Biochemist: The target is a thioredoxin-dependent peroxiredoxin from Synechococcales.

Target sequence: MSLDIGEKIPYFSLADQEGKQRSNKDIKGKPLVLFFYPKDDTPGCTAEACGFRDKYDLFQIFGAVVWGVSNDSQDSHRKFADKNKLPFPLLCDEDNSLRKQFGVPKVLGLIDGRVTFIMDSEGIIRYVFNDLLNGPQHVTEALRVLENIR

Starting minibinder: DRYRRRMKKLSPEQQEKVREYVRRLRAALKAGDKDEMLDVLFEAWQYLGQTDPEFVYDIMEEALR

None of these binders has been made or tested, so all structures and binding effects are predictions.

What happens on changing binder leucine 38 to methionine and valine 56 to tyrosine?

Structural biologist: This variant is expected to reduce affinity relative to the starting design, our reference. On binder helix 3, residue 38 leaves target Pro38 and Thr42 for Ile111 and Leu132. On helix 4, Tyr56 keeps target Leu133 and adds a hydrogen bond to Asp131. The whole binder shifts, obscuring each substitution's role.

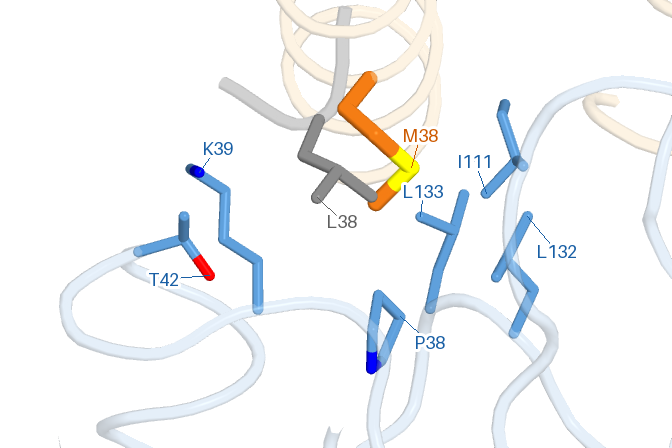
Binder leucine 38 to methionine, with the old side chain gray, the new orange, and target residues including Pro38 and Ile111 blue. Here and below, any dashes link polar atoms that lie close in one sampled model; the discussion ignores those that don't recur across predictions.

Biochemist: And leucine 38 to glutamate with phenylalanine 42 to leucine?

Structural biologist: Expected affinity falls sharply, with no reliable binding arrangement. Binder Phe42 originally rests against target Pro43 and Gly44. Shrinking it while putting a charge at neighboring position 38 may disrupt that packing.

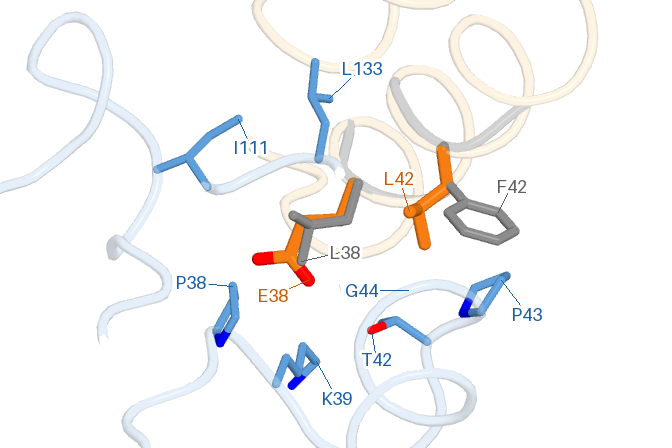
Binder leucine 38 to glutamate and phenylalanine 42 to leucine, overlaid on the reference pose near target Pro38 and Pro43.

Biochemist: What about leucine 29 to lysine and glutamate 61 to tyrosine?

Structural biologist: Predicted affinity is essentially unchanged, so the reference stays. On binder helix 2, Lys29 only grazes target Leu110, where leucine packed, and Tyr61 loses target Leu108. New contacts, including a hydrogen bond from binder Tyr57 to target Asp131, may compensate.

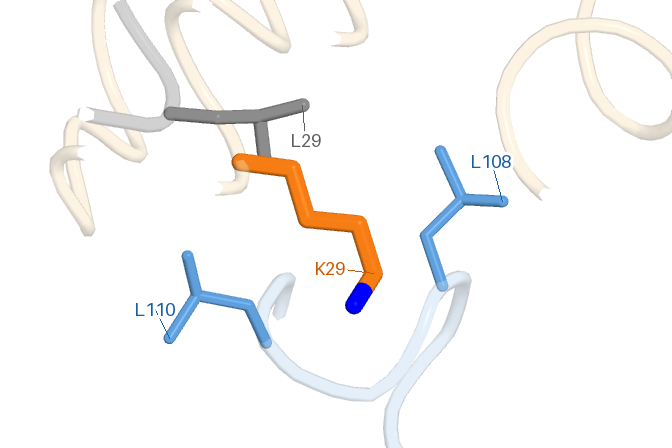
Binder leucine 29 to lysine beside target Leu108 and Leu110.

Biochemist: Methionine 37 to tyrosine, with tyrosine 57 to phenylalanine?

Structural biologist: These are expected to leave affinity about the same, and are not kept. Binder residue 37 still meets target Ile111, while 57 trades target Leu133 for Val107, suggesting its hydroxyl is dispensable here.

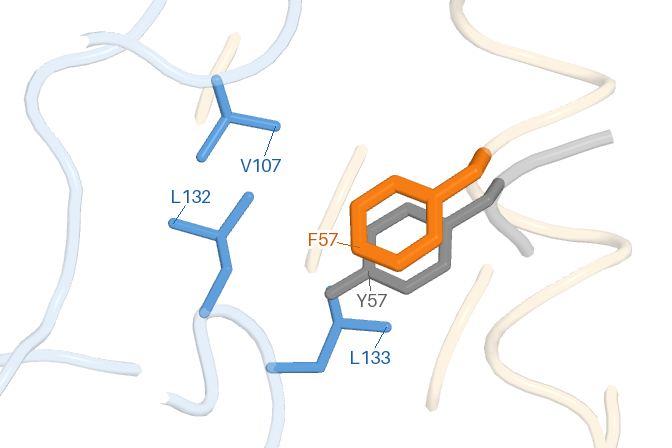
Binder tyrosine 57 to phenylalanine near target Val107 and Leu133.

Biochemist: Suppose tyrosine 57 to phenylalanine comes with leucine 38 to serine.

Structural biologist: That pairing is expected to reduce affinity. Binder Phe57 reaches target Val107, Leu132 and Leu133, but small, polar Ser38 loses target Pro38 and Thr42 and merely brushes Ile111. Since Phe57 is tolerated in the previous variant, serine is the likelier cause.

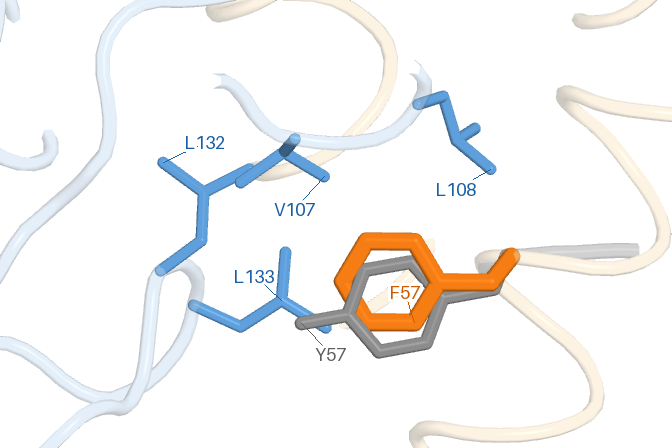
Binder tyrosine 57 to phenylalanine among target Val107, Leu132 and Leu133.

Biochemist: How about aspartate 39 to tryptophan and tyrosine 57 to valine?

Structural biologist: A large reduction in affinity is expected, and the binder's placement becomes uncertain. In the reference, binder Asp39 touches target Pro43, and binder Tyr57 touches target Leu133. Valine may be too short to replace the ring, though this pair cannot separate the effects.

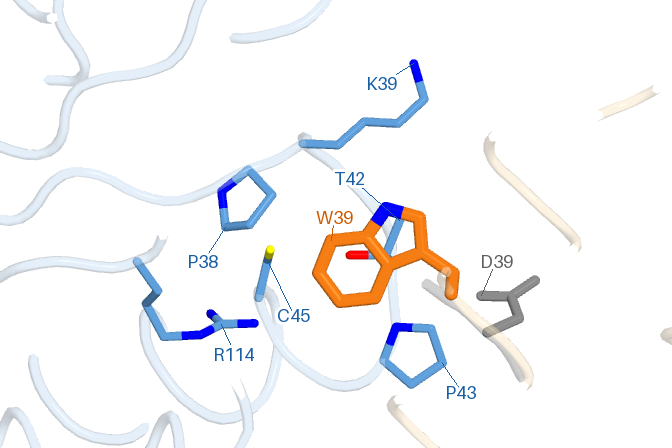
Binder aspartate 39 to tryptophan near target Thr42 and Pro43.

Biochemist: And leucine 38 to methionine with tryptophan 45 to histidine?

Structural biologist: This is expected to reduce affinity, and no dependable pose emerges. Binder Trp45 normally covers target Leu133 and Asn134, which the smaller, more polar histidine may do poorly. Met38 could also contribute.

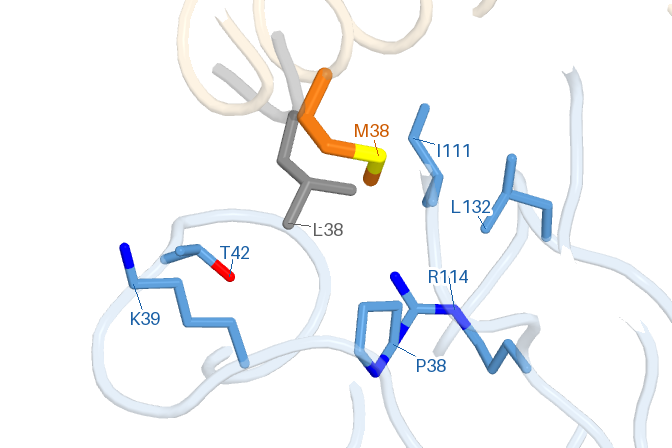
Binder leucine 38 to methionine near target Pro38, Thr42 and Leu132.

Biochemist: What follows from aspartate 35 to phenylalanine and methionine 37 to arginine?

Structural biologist: Affinity is predicted to hold steady, and the reference stands. Binder Phe35 gives up a salt bridge to target Lys39 but lies against that lysine and Thr42. Binder Arg37 only skims target Ile111, where methionine packed. The added packing may offset these losses.

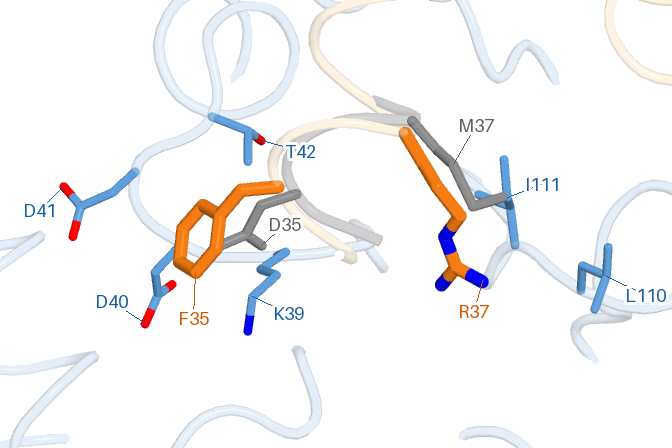
Binder aspartate 35 to phenylalanine and methionine 37 to arginine near target Lys39 and Ile111.

Biochemist: Phenylalanine 42 to leucine, with leucine 64 to phenylalanine?

Structural biologist: Together they are expected to reduce affinity. Binder Leu42 abandons target Pro43 and Gly44 for Leu133, while Phe64 keeps target Leu110 and adds Leu108. Uncovering the proline and glycine may cost more than the new contacts return.

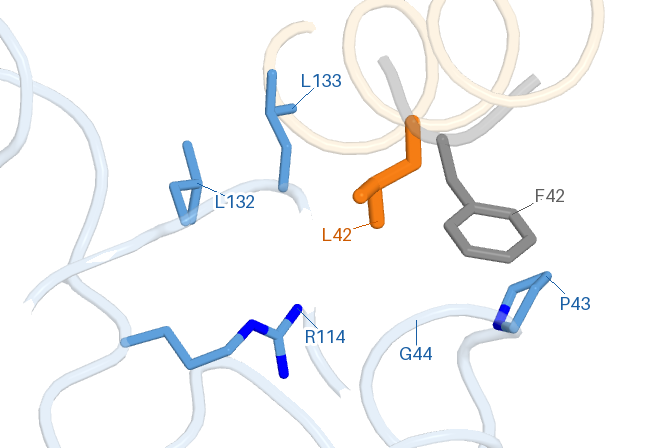
Binder phenylalanine 42 to leucine near target Pro43, Gly44 and Leu133.

Biochemist: What about aspartate 35 to asparagine and aspartate 39 to tryptophan?

Structural biologist: This variant is expected to enhance affinity and becomes the reference. Binder Asn35 stays against target Lys39 without the salt bridge, and Trp39 stays against target Pro43. The contacts alone do not explain the gain, though a broad aromatic ring often suits proline. It also points to Val57 as the likelier problem in the earlier Trp39 variant.

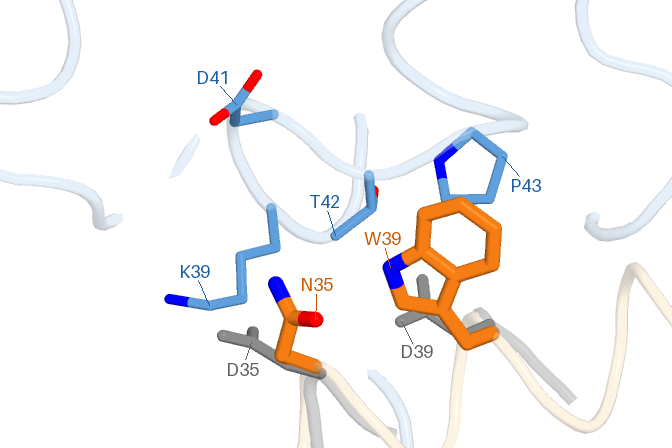
Binder aspartate 35 to asparagine and aspartate 39 to tryptophan beside target Lys39 and Pro43.

Biochemist: And leucine 41 to lysine with tryptophan 45 to phenylalanine?

Structural biologist: They are expected to reduce affinity greatly, leaving no trustworthy pose. Binder Leu41 sits against target Ile111, so lysine probably brings charge into a nonpolar contact. Phe45 also offers less surface to target Leu133 and Asn134.

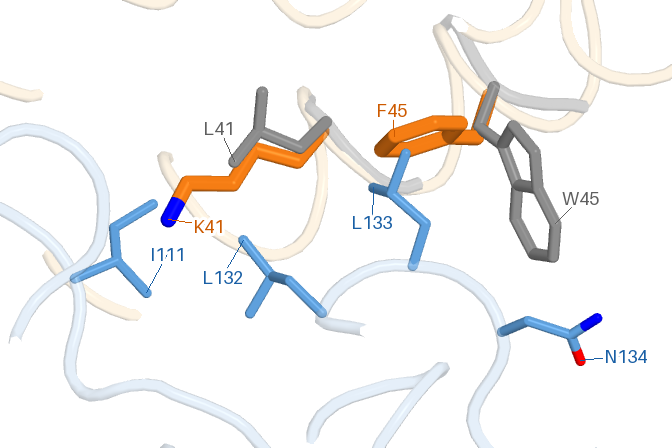
Binder leucine 41 to lysine and tryptophan 45 to phenylalanine, overlaid on the reference pose near target Ile111 and Leu133.

Biochemist: How do phenylalanine 42 to glutamate and glutamine 50 to glutamate fare?

Structural biologist: Enhanced affinity is expected, and both enter the reference. Where phenylalanine simply packed, binder Glu42 forms hydrogen bonds to target Thr42 and the Gly44 backbone, plus a salt bridge with Arg114. Those donors and that positive charge suit a carboxylate. Binder residue 50 makes no lasting contact either way, so Glu42 probably drives the gain, although binder Lys34 also acquires a salt bridge to target Asp112.

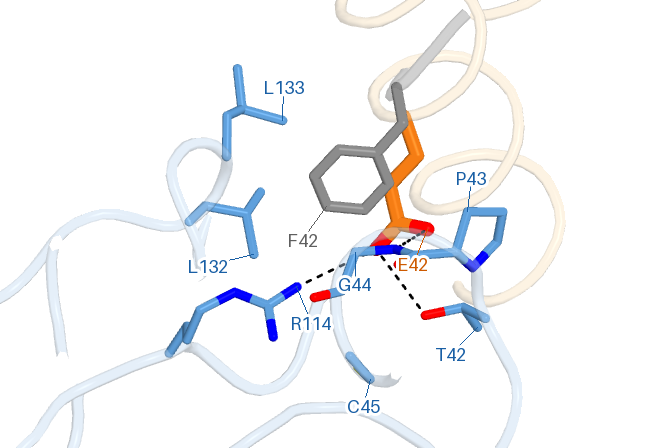
Binder phenylalanine 42 to glutamate among target Thr42, Gly44 and Arg114.

Biochemist: Methionine 37 to leucine, with glutamate 42 to tyrosine?

Structural biologist: That is expected to reduce affinity. Binder Tyr42 lies against target Pro43 and Gly44 but forfeits glutamate's hydrogen bonds and salt bridge, probably the main cost. Binder Leu37 keeps target Leu110 and Ile111 while losing Leu108.

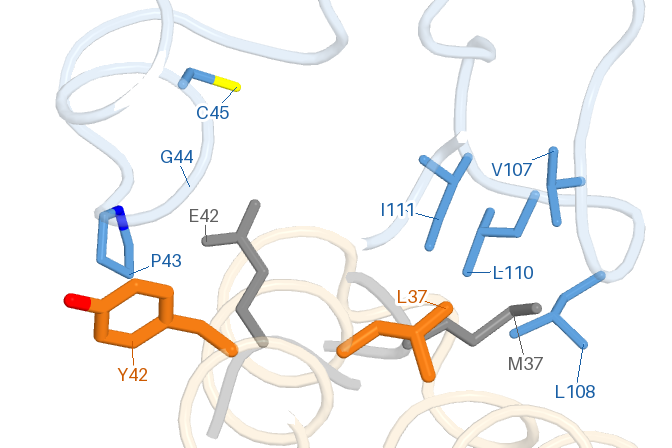
Binder methionine 37 to leucine and glutamate 42 to tyrosine near target Ile111 and Pro43.

Biochemist: What about glycine 32 to phenylalanine and tyrosine 57 to tryptophan?

Structural biologist: These are expected to enhance affinity, and both join the reference. Binder Trp57 loses tyrosine's hydrogen bond to target Asp131 but extends from Leu133 across Val107 and Leu132. Phe32, in a binder loop, has no stable target contact, so the wider hydrophobic coverage at 57 is the likelier explanation.

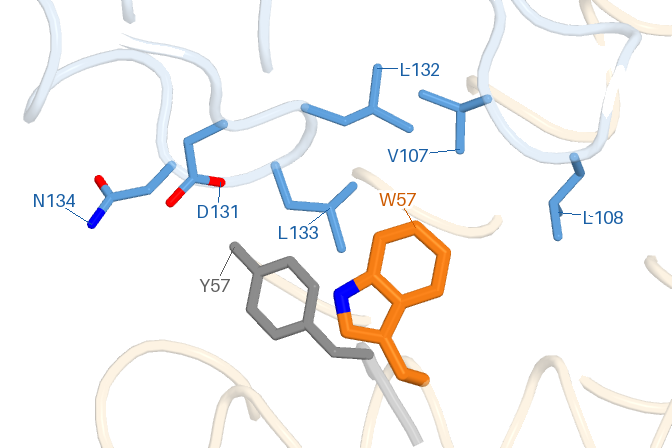
Binder tyrosine 57 to tryptophan among target Val107, Leu132 and Leu133.

Biochemist: And methionine 37 to isoleucine with glutamate 42 to leucine?

Structural biologist: Predicted affinity drops steeply, and the binder cannot be placed reliably. Leucine cannot reproduce glutamate's polar bonds to target Thr42, Gly44 and Arg114. Branched Ile37 might also fit less well against target Leu110 and Ile111.

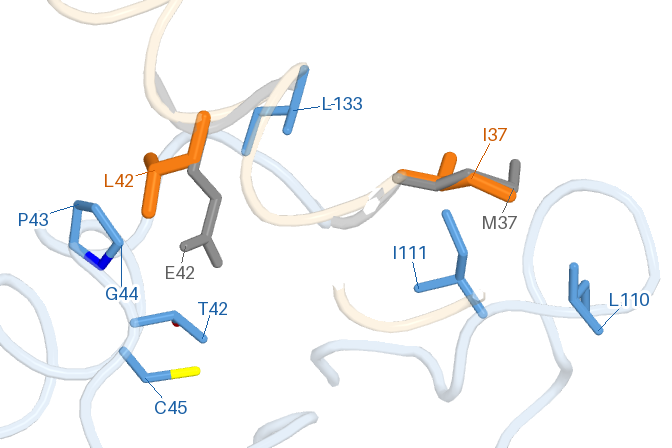
Binder methionine 37 to isoleucine and glutamate 42 to leucine, overlaid on the reference pose near target Ile111 and Gly44.

Biochemist: What of methionine 37 to phenylalanine with glutamate 42 to isoleucine?

Structural biologist: This too is expected to reduce affinity greatly, with the pose unresolved. Binder position 37 accepts a ring in the earlier tyrosine variant, so losing the carboxylate that faces target Arg114 seems the stronger explanation.

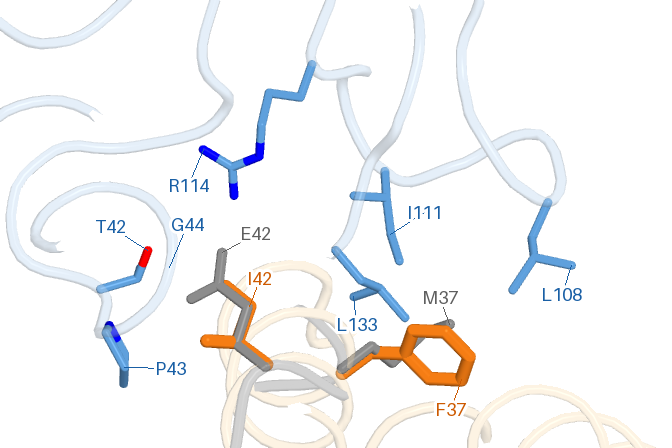
Binder methionine 37 to phenylalanine and glutamate 42 to isoleucine, overlaid on the reference pose near target Ile111 and Arg114.

Biochemist: Tryptophan 39 to histidine, with methionine 60 to glutamine?

Structural biologist: Much lower affinity is expected. Binder Trp39 spans target Asp41, Thr42 and Pro43, whereas histidine makes no persistent contact. Binder residue 60 still meets target Leu108, but polar glutamine may suit it less well.

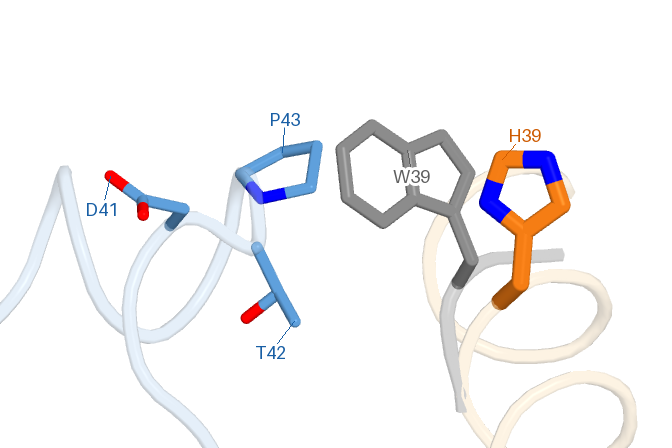
Binder tryptophan 39 to histidine beside target Asp41, Thr42 and Pro43.

Biochemist: And tryptophan 39 to isoleucine with tryptophan 57 to phenylalanine?

Structural biologist: The pair is expected to reduce affinity. Binder Ile39 retains only target Thr42, and Phe57 only target Leu133. Both remain hydrophobic, suggesting that side-chain size matters too.

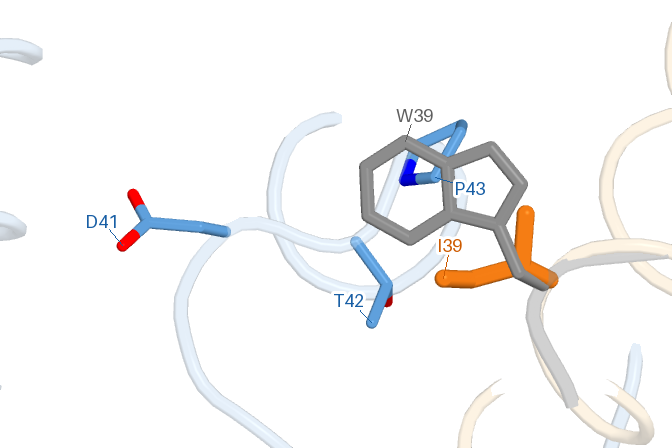
Binder tryptophan 39 to isoleucine beside target Asp41, Thr42 and Pro43.

Biochemist: Which design comes out best overall?

Structural biologist: The reference carrying Phe32, Asn35, Trp39, Glu42, Glu50 and Trp57. Together these substitutions are expected to enhance affinity greatly over the start, and the interface is modelled with confidence.

Final sequence: DRYRRRMKKLSPEQQEKVREYVRRLRAALKAFDKNEMLWVLEEAWQYLGETDPEFVWDIMEEALR

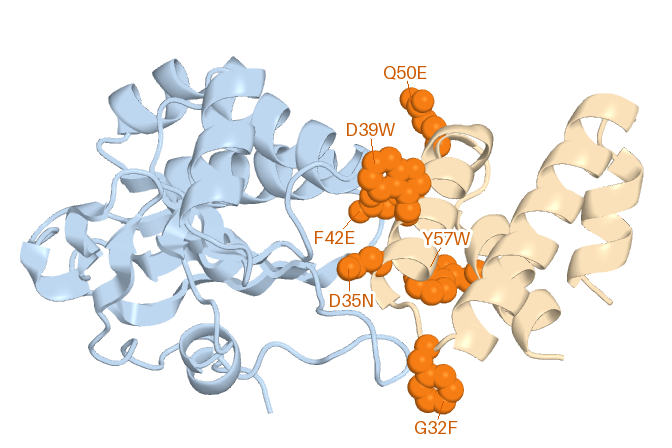
The final complex, with the target pale blue, the binder pale orange, and side chains that differ from the start as orange spheres.

Biochemist: What does this target want from a binder?

Structural biologist: The predictions favor a charged anchor amid broad hydrophobic packing. On binder helix 3, the anchor is Glu42, engaging target Thr42, Gly44 and Arg114. Large rings flank it: Trp39 over target Asp41 through Pro43, and Trp45 over target Leu133 and Asn134. Binder Leu38 supplies nonpolar bulk against target Pro38, Ile111 and Leu132. On helix 4, Trp57 covers target Val107, Leu132 and Leu133, supported by binder Val56 and Met60. Binder Lys34 pairs with target Asp112, and binder Gln46 hydrogen-bonds to the target Pro43 backbone.

Because the substitutions come in pairs, individual preferences remain inferences. Binder positions 35 and 37 appear fairly tolerant. The predictions disfavor replacing Leu38, exchanging Glu42 for a hydrophobic or aromatic residue, shrinking the tryptophans, and putting charged or polar side chains at binder positions 41 and 60.